Biochemist: The target is a DUF952 domain-containing protein from Vampirovibrio.

Target sequence: MSHSETIYILCAPETFRQANLQGQFTTDSLATEGFIHASPGHQLNRVANAYFPEQSELLLLSVAVEALQAELRWEPSTHGELYPHLYGPLNLEAIVQTDLFRRQAHGGFEIRIP

Starting minibinder: MSRRRRFRRRLRRIRRRRMRQRRKLLRIYKRKGKKAARRYFRRAVKKNFAKMSPLFVYAYLALEEEKDEKKAEKIFEKVLKRVKKIVKKKAKQ

Predicted complex (target, then binder):
């Protein structure tokens, strides 16, 4: 059982801005798939570069699992590794750190866990 | 100490830090006015982005994007109102 009680969410700054206006963080996937996608730390570079090709900036949200209000499930991805899925809105107080990353000159993101 | 208790202490420290940030912003607003508070806010968030509350990060990003000064002023006014509400609600607890 992993000691890591932190999961990570990458999002466009616009998505984060809208969440703060609404008072809770939601995503399109919550409406269409039933959960918010999160990542373990070691997958962040791959996720950033695979799923955010049009973003010049990304926010990294560090989320404390113990502070979550919605149910967290660890479920297999297409390549079999377990990823955290949040079945409900992310309550904003569960976000313990926010970092901003800009796309590098070579075209990719270099995401570093804080 | 258990991992759960250690994480709960971290969360309490984060919440206290964020409340101190909110109160400082309001003190500067009361003493020096809205323009000084906004200048302080921009510098403070830029310097310590990772440790700021979600509201402060949101406000900073919205203000940096907005080029219309009247709209930027209105954004900051809304942020101050929300900060005041958060501080007032905590004082009642």
């Amino acid at each position: 059982m992993s000691h890591s009680e932190t999961i990570y969410i990458l999002c466009a700054p616009e998505t984060f801005r809208q969440a703060n206006l609404q008072g809770q963080f939601t995503t399109d996937s919550l409406a269409t798939e039933g959960f918010i996608h999160a990542s373990p730390g070691h997958q962040l570079n791959r996720v950033a570069n695979a799923y955010f090709p049009e973003q010049s900036e990304l926010l990294l949200l560090s989320v404390a699992v113990e502070a979550l209000q919605a149910e967290l499930r660890w479920e297999p991805s297409t390549h079999g590794e377990l990823y955290p899925h949040l079945y409900g809105p992310l309550n904003l107080e569960a976000i313990v750190q926010t970092d901003l990353f800009r796309r590098q000159a070579h075209g990719g993101f270099e995401i570093r866990i804080p | 100490m258990s991992r759960r208790r250690r994480f709960r202490r971290r969360l309490r420290r984060i919440r206290r830090r964020r409340m101190r940030q909110r109160r400082k912003l309001l003190r500067i607003y009361k003493r020096k006015g809205k323009k000084a508070a906004r200048r302080y806010f921009r510098r403070a968030v830029k310097k310590n982005f990772a440790k700021m509350s979600p509201l402060f990060v949101y406000a900073y990003l919205a203000l940096e994007e907005e080029k219309d000064e009247k709209k930027a002023e209105k954004i900051f006014e809304k942020v101050l109102k929300r900060v005041k509400k958060i501080v007032k609600k905590k004082a009642k607890q």

All structures and binding effects here are computed predictions, with no experimental measurements behind them.

Does Arg15Tyr, in the binder's first helix, hurt or help predicted binding?

Structural biologist: It helps. Arg15 has no lasting contact with the target, whereas tyrosine hydrogen-bonds to the backbone of target Glu93. Binder Ala50 also gains a backbone hydrogen bond with target Thr98. The stiffer ring may hold a hydrogen-bond donor in place better than a flexible arginine does. This variant becomes the reference, the design to beat.

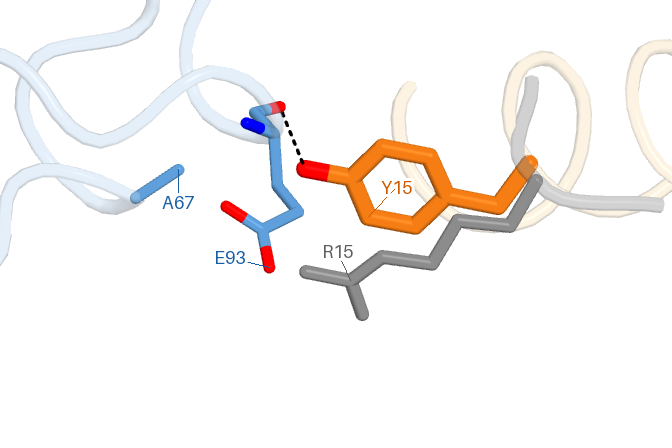
Arg15Tyr near target Ala67 and Glu93, with the old side chain gray, the new one orange and target residues blue. Here and below, any dashes link polar atoms that lie close in one sampled model; the description keeps to bonds found in a majority of the models.

Biochemist: Is modelled binding enhanced by Pro54Leu, in the third helix?

Structural biologist: No, it is greatly diminished. Pro54 nestles against target Phe16, Leu92 and Ile95, and with leucine no reliable complex emerges. Both residues are nonpolar, so proline's compact shape or backbone rigidity probably matters. Proline stays.

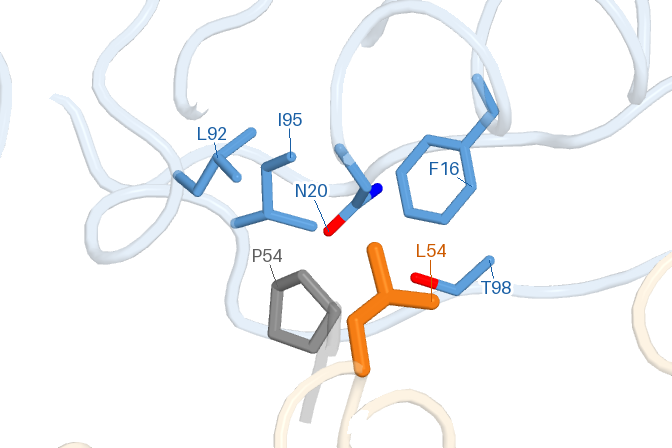
Pro54Leu laid onto the earlier pose, with target Phe16, Leu92 and Ile95.

Biochemist: Is Ala62Lys, further along that helix, something I'd regret ordering?

Structural biologist: Probably; predicted binding gets worse. Neither residue keeps a steady hold on the target here, and binder Leu55 even gains a backbone hydrogen bond to target Asn20, so the contacts don't explain the loss. A long, positive side chain may be unwelcome near target Arg17.

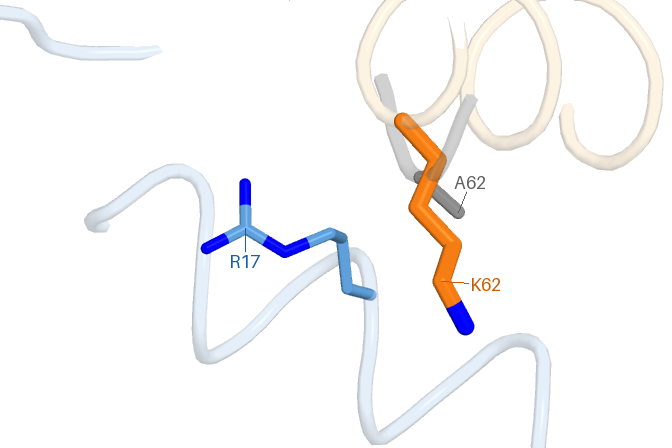
Ala62Lys beside target Arg17.

Biochemist: Tighter or looser in the model after Tyr58Met, also in the third helix?

Structural biologist: Tighter. Tyrosine lies against target Arg17, Asn20 and Leu21, while methionine reaches the more hydrophobic set of Phe16, Ala19 and Leu92. Binder Leu61 now meets target Phe16 and Arg17, and binder Glu65 rests on Arg17, though some contacts elsewhere lapse. A flexible nonpolar chain seems to fit this patch better than a rigid ring. Met58 joins Tyr15 in the reference.

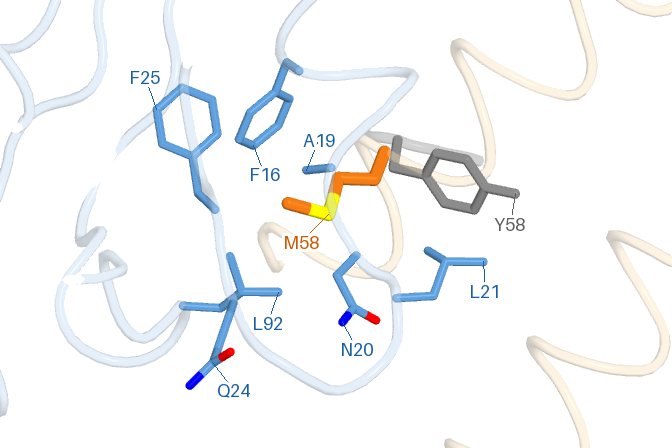
Tyr58Met among target Phe16, Ala19, Asn20, Leu21 and Leu92.

Biochemist: Could Ala62Leu give the binder a tighter hold?

Structural biologist: No, the predicted hold is looser. In this reference Ala62 touches target Arg17. Leucine does too, but binder Leu61 loses target Phe16, and binder Glu65 no longer rests on Arg17. Since lysine also does worse, I infer that extra bulk suits this position poorly.

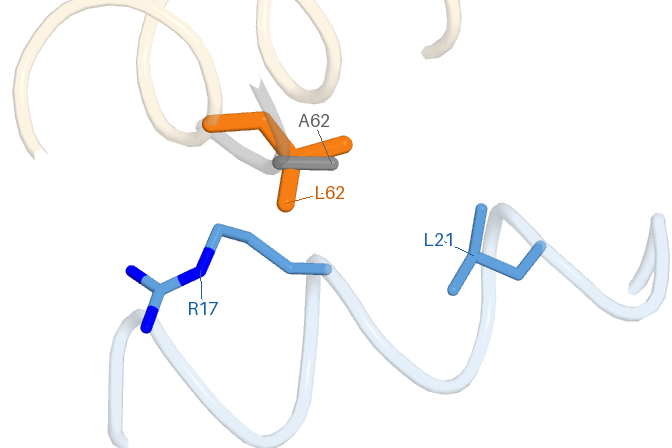
Ala62Leu with target Arg17 and Leu21.

Biochemist: With Met58 in place, can Pro54Leu out-bind the reference?

Structural biologist: No, it is predicted to fall far short. Proline now sits on target Leu92 and Ile95, and leucine again leaves the binder without a dependable placement. The same result in both backgrounds suggests that proline itself suits this spot.

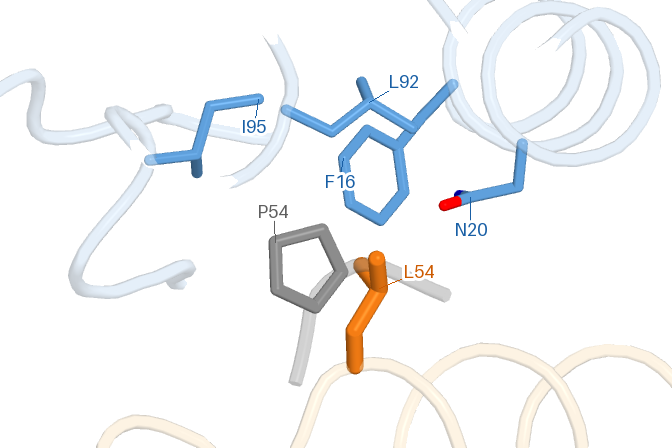
Pro54Leu with target Phe16, Asn20, Leu92 and Ile95.

Biochemist: Does Leu61Glu, in the third helix, hurt or help?

Structural biologist: It hurts predicted binding badly. Leu61 covers target Phe16 and Arg17, and the glutamate variant has no convincing docked arrangement. Glutamate could in principle pair with the arginine, but stripping water from a charge beside a phenyl ring probably costs too much.

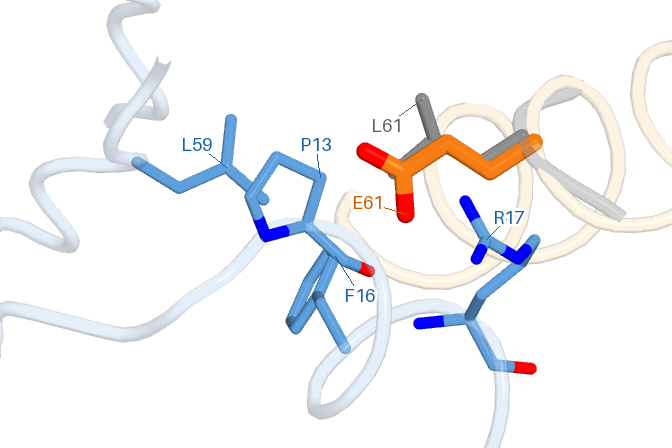
Leu61Glu laid onto the earlier pose, with target Pro13, Phe16 and Arg17.

Biochemist: Is binding enhanced by Phe49Ala, in the loop before the third helix?

Structural biologist: No, the prediction has it sharply diminished. Phe49 presses against Leu59 and Thr98 on the target's strands. With only a methyl group left, the complex cannot be modelled with confidence, which suggests the ring is an anchor.

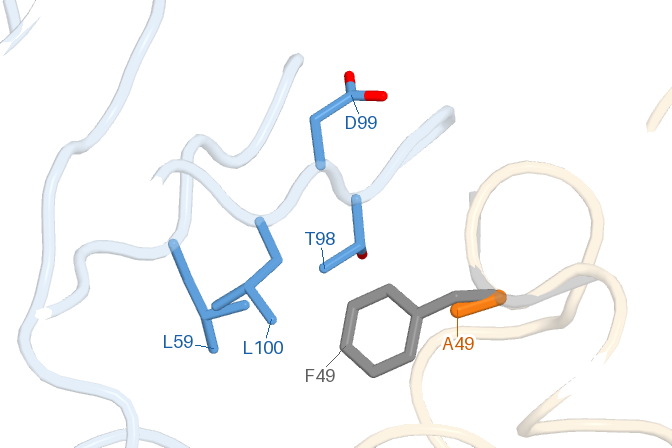
Phe49Ala laid onto the earlier pose, with target Leu59, Thr98, Asp99 and Leu100.

Biochemist: Would I regret ordering Leu61Ile?

Structural biologist: Probably; modelled binding gets worse. Isoleucine keeps target Arg17 but trades Phe16 for Pro13, and a new salt bridge from binder Glu65 to Arg17 doesn't make up the difference. It does less harm than glutamate, so nonpolar character appears to count, with leucine's shape better at reaching Phe16.

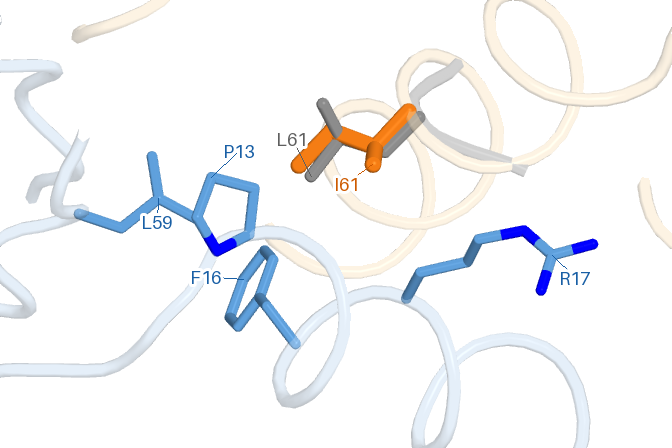
Leu61Ile with target Pro13, Phe16 and Arg17.

Biochemist: Tighter or looser after Met58Val?

Structural biologist: Looser, by prediction. Valine keeps target Phe16 but exchanges Ala19 and Leu92 for Arg17 and Asn20. Binder Leu61 loses target Phe16 and Arg17, although binder Phe49 and Pro54 pick up contacts. Like tyrosine, valine misses Leu92, so methionine's slender reach may be its advantage.

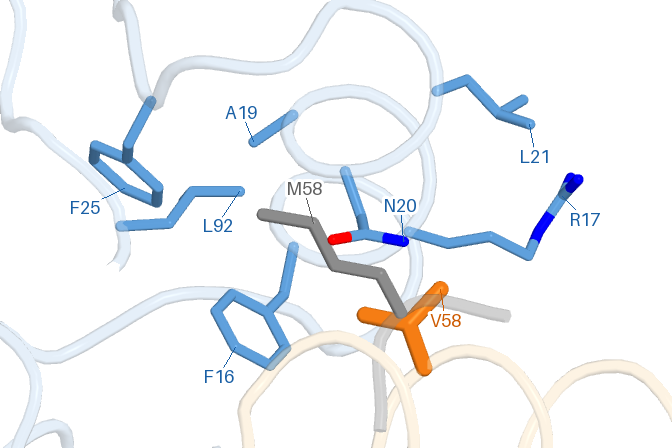
Met58Val among target Phe16, Arg17, Ala19, Asn20 and Leu92.

Biochemist: Could Arg4Phe, early in the first helix, tighten the hold?

Structural biologist: No, the computed hold is much looser. Arg4 only grazes target Glu5, and phenylalanine finds no regular partner. The helix's contacts rearrange: binder Phe7 moves from target Ala64 to Glu66, and binder Tyr15 loses target Glu93, hydrogen bond included. Positive charge may help position this helix on an acidic surface, though Arg4's own contact hardly explains so large a drop.

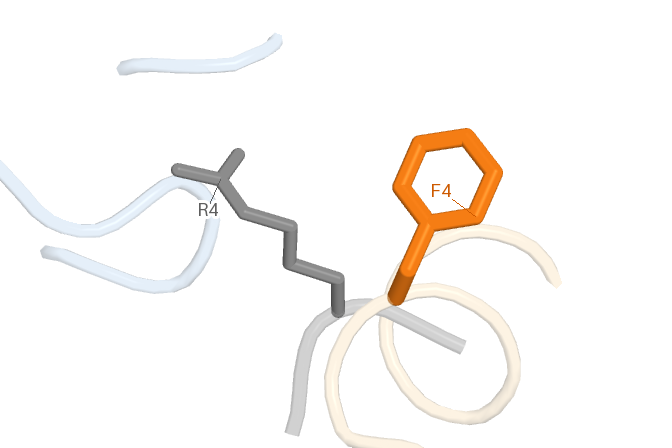
Arg4Phe with the old binder laid onto the new pose and no target residue close enough to draw.

Biochemist: Can Arg82Phe, in the fourth helix, out-bind the reference?

Structural biologist: No, it falls far short in the prediction. Arg82 hydrogen-bonds to the backbone of target Leu21 and Gln22 and leans on Gln22. With phenylalanine, no trustworthy complex forms. That target loop probably needs a hydrogen-bond donor, which a phenyl ring cannot supply.

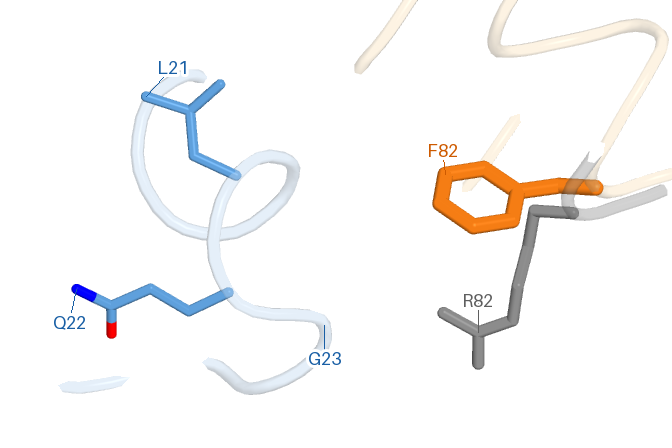
Arg82Phe with target Leu21, Gln22 and Gly23.

Biochemist: Does Ala50Arg, in the binder's loop, hurt or help?

Structural biologist: It helps predicted binding a great deal. Alanine rests on target Gln97. Arginine keeps that contact, reaches Pro114 and forms a salt bridge with Asp99, while its backbone hydrogen-bonds with that of Thr98. Its length and positive charge seem well matched to this strand. Further off, binder Leu55 gains target Leu92, and binder Met58 swaps target Ala19 for Gln18, including a backbone hydrogen bond. Arg50 is carried into the reference.

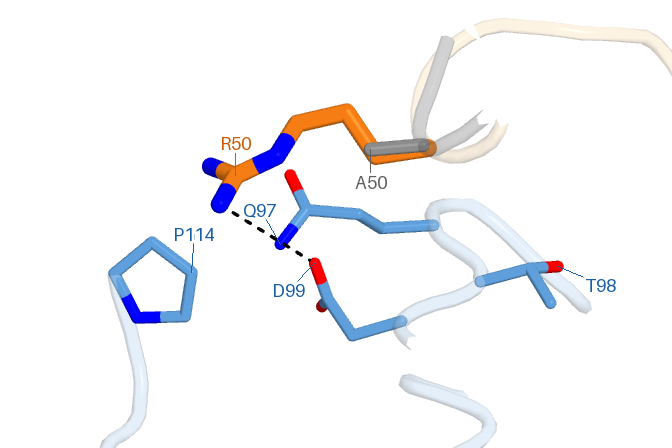
Ala50Arg with target Gln97, Thr98, Asp99 and Pro114.

Biochemist: Is binding now enhanced by Met58Tyr, which restores the starting residue?

Structural biologist: No, it is expected to be much diminished. Methionine here contacts target Phe16, Gln18, Phe25 and Leu92. Tyrosine returns to Arg17, Asn20 and Leu21, giving up the backbone bond to Gln18. Binder Leu55 and Ala59 also lose target Leu21. The ring apparently cannot settle where methionine does.

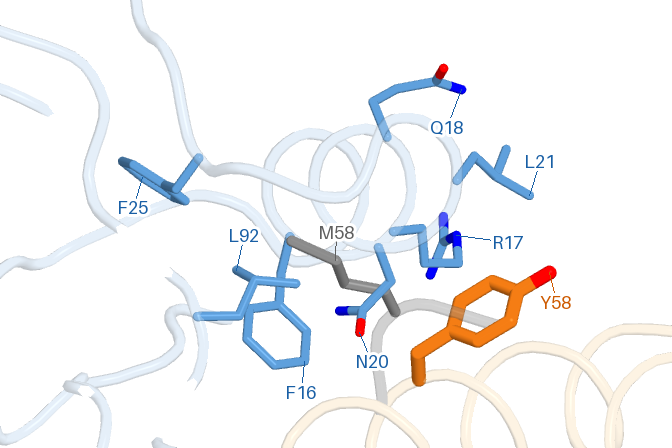
Met58Tyr among target Phe16, Arg17, Gln18, Asn20, Leu21, Phe25 and Leu92.

Biochemist: Is Val57Glu, next door, an order I'd regret?

Structural biologist: Probably; predicted binding gets far worse. Val57 sits against target Phe16, and with glutamate the binder's position becomes uncertain. As at binder position 61, a charge facing that ring is the likely trouble.

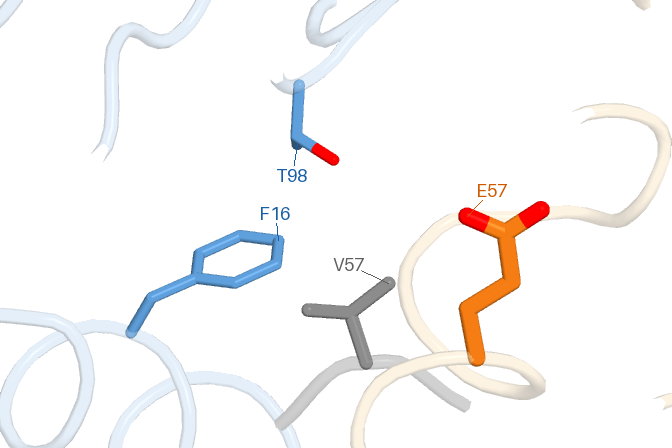
Val57Glu laid onto the earlier pose, with target Phe16 and Thr98.

Biochemist: Tighter or looser after Ile75Met, in the fourth helix?

Structural biologist: Looser in the model. Isoleucine touches target Ala19, while methionine makes no persistent contact. Binder Met58 shifts toward target Ala19 and Asn20 and drops its backbone bond to Gln18, and binder Leu55 loses target Leu21 and Leu92. The stiffer, branched isoleucine may brace this target loop better.

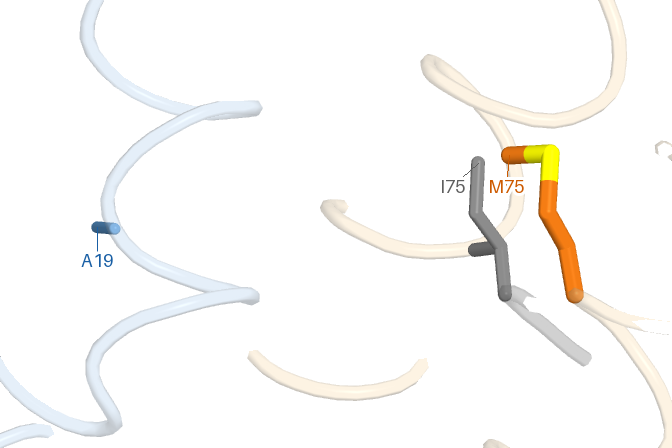
Ile75Met beside target Ala19.

Biochemist: Could Arg50Gly give a tighter hold?

Structural biologist: No, a far looser one is predicted. Glycine retains the backbone bond with target Thr98 but loses Gln97, Pro114 and the salt bridge to Asp99. Binder Leu55 and Met58 give up contacts too. Together with the alanine comparison, this points to arginine's side chain as the benefit, though glycine may also make the loop floppier.

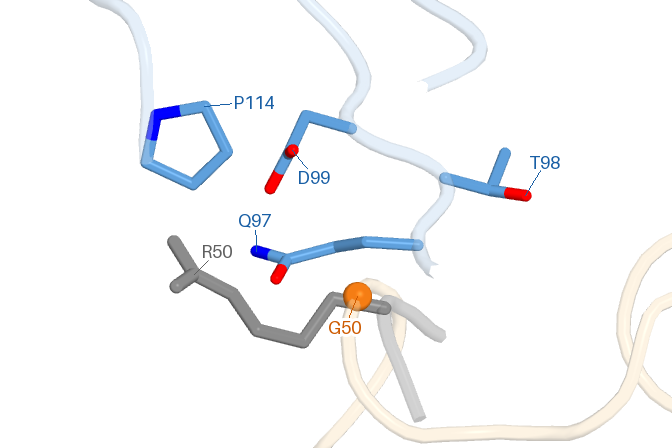
Arg50Gly with target Gln97, Thr98, Asp99 and Pro114.

Biochemist: Can Phe49Tyr out-bind the reference?

Structural biologist: No, it is predicted to fall far short. Tyrosine keeps target Leu59 but loses Thr98, while binder Leu55 lets go of target Leu92 and binder Met58 of target Gln18. The added hydroxyl may be too bulky or too polar. Given the alanine result, this site seems to need a large, wholly nonpolar side chain.

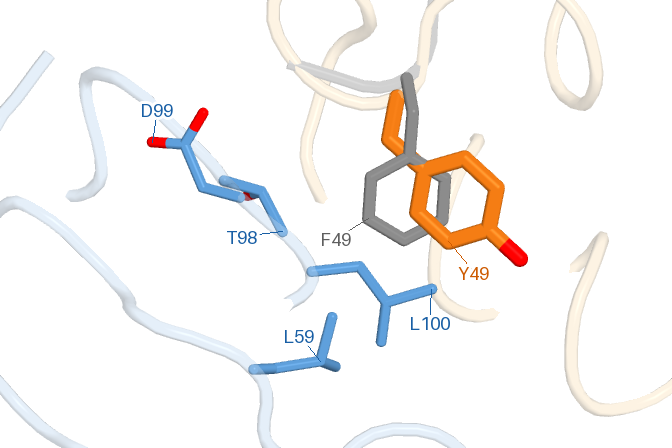
Phe49Tyr with target Leu59, Thr98, Asp99 and Leu100.

Biochemist: Which design comes out best overall?

Structural biologist: The one combining Arg15Tyr, Tyr58Met and Ala50Arg. It is predicted to bind far better than the start, with a confidently modelled interface.

Final sequence: MSRRRRFRRRLRRIYRRRMRQRRKLLRIYKRKGKKAARRYFRRAVKKNFRKMSPLFVMAYLALEEEKDEKKAEKIFEKVLKRVKKIVKKKAKQ

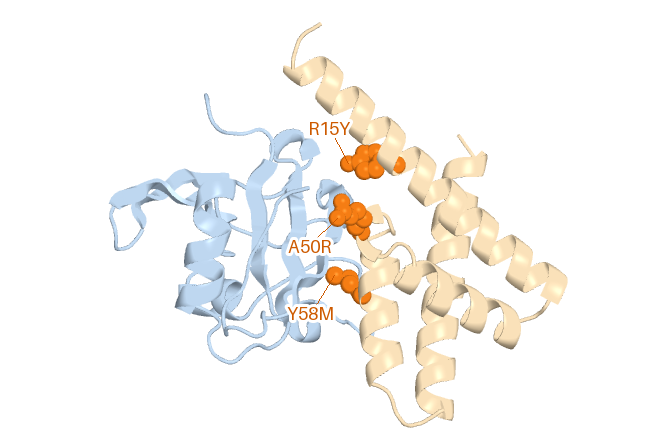
The final complex, with the target pale blue, the binder pale orange and side chains that differ from the start as orange spheres.

Biochemist: What does this target want from a binder?

Structural biologist: The predictions favor nonpolar side chains of particular shapes over target Phe16, Leu92 and Ile95, supplied by binder Pro54, Val57, Met58 and Leu61. On the target's strands, they favor an unadorned phenyl ring at binder position 49 against Leu59 and Thr98, with an arginine at 50 pairing with Asp99. Around these, they favor hydrogen-bond donors to the target's backbone, binder Tyr15 for Glu93 and binder Arg82 for Leu21, plus binder Ile75 against target Ala19.

They argue against negative charge facing target Phe16, a bulkier residue at binder position 62, and phenylalanine in place of binder Arg4 or Arg82. Even conservative swaps, such as Leu61Ile and Phe49Tyr, weaken predicted binding, so shape appears to matter alongside chemistry.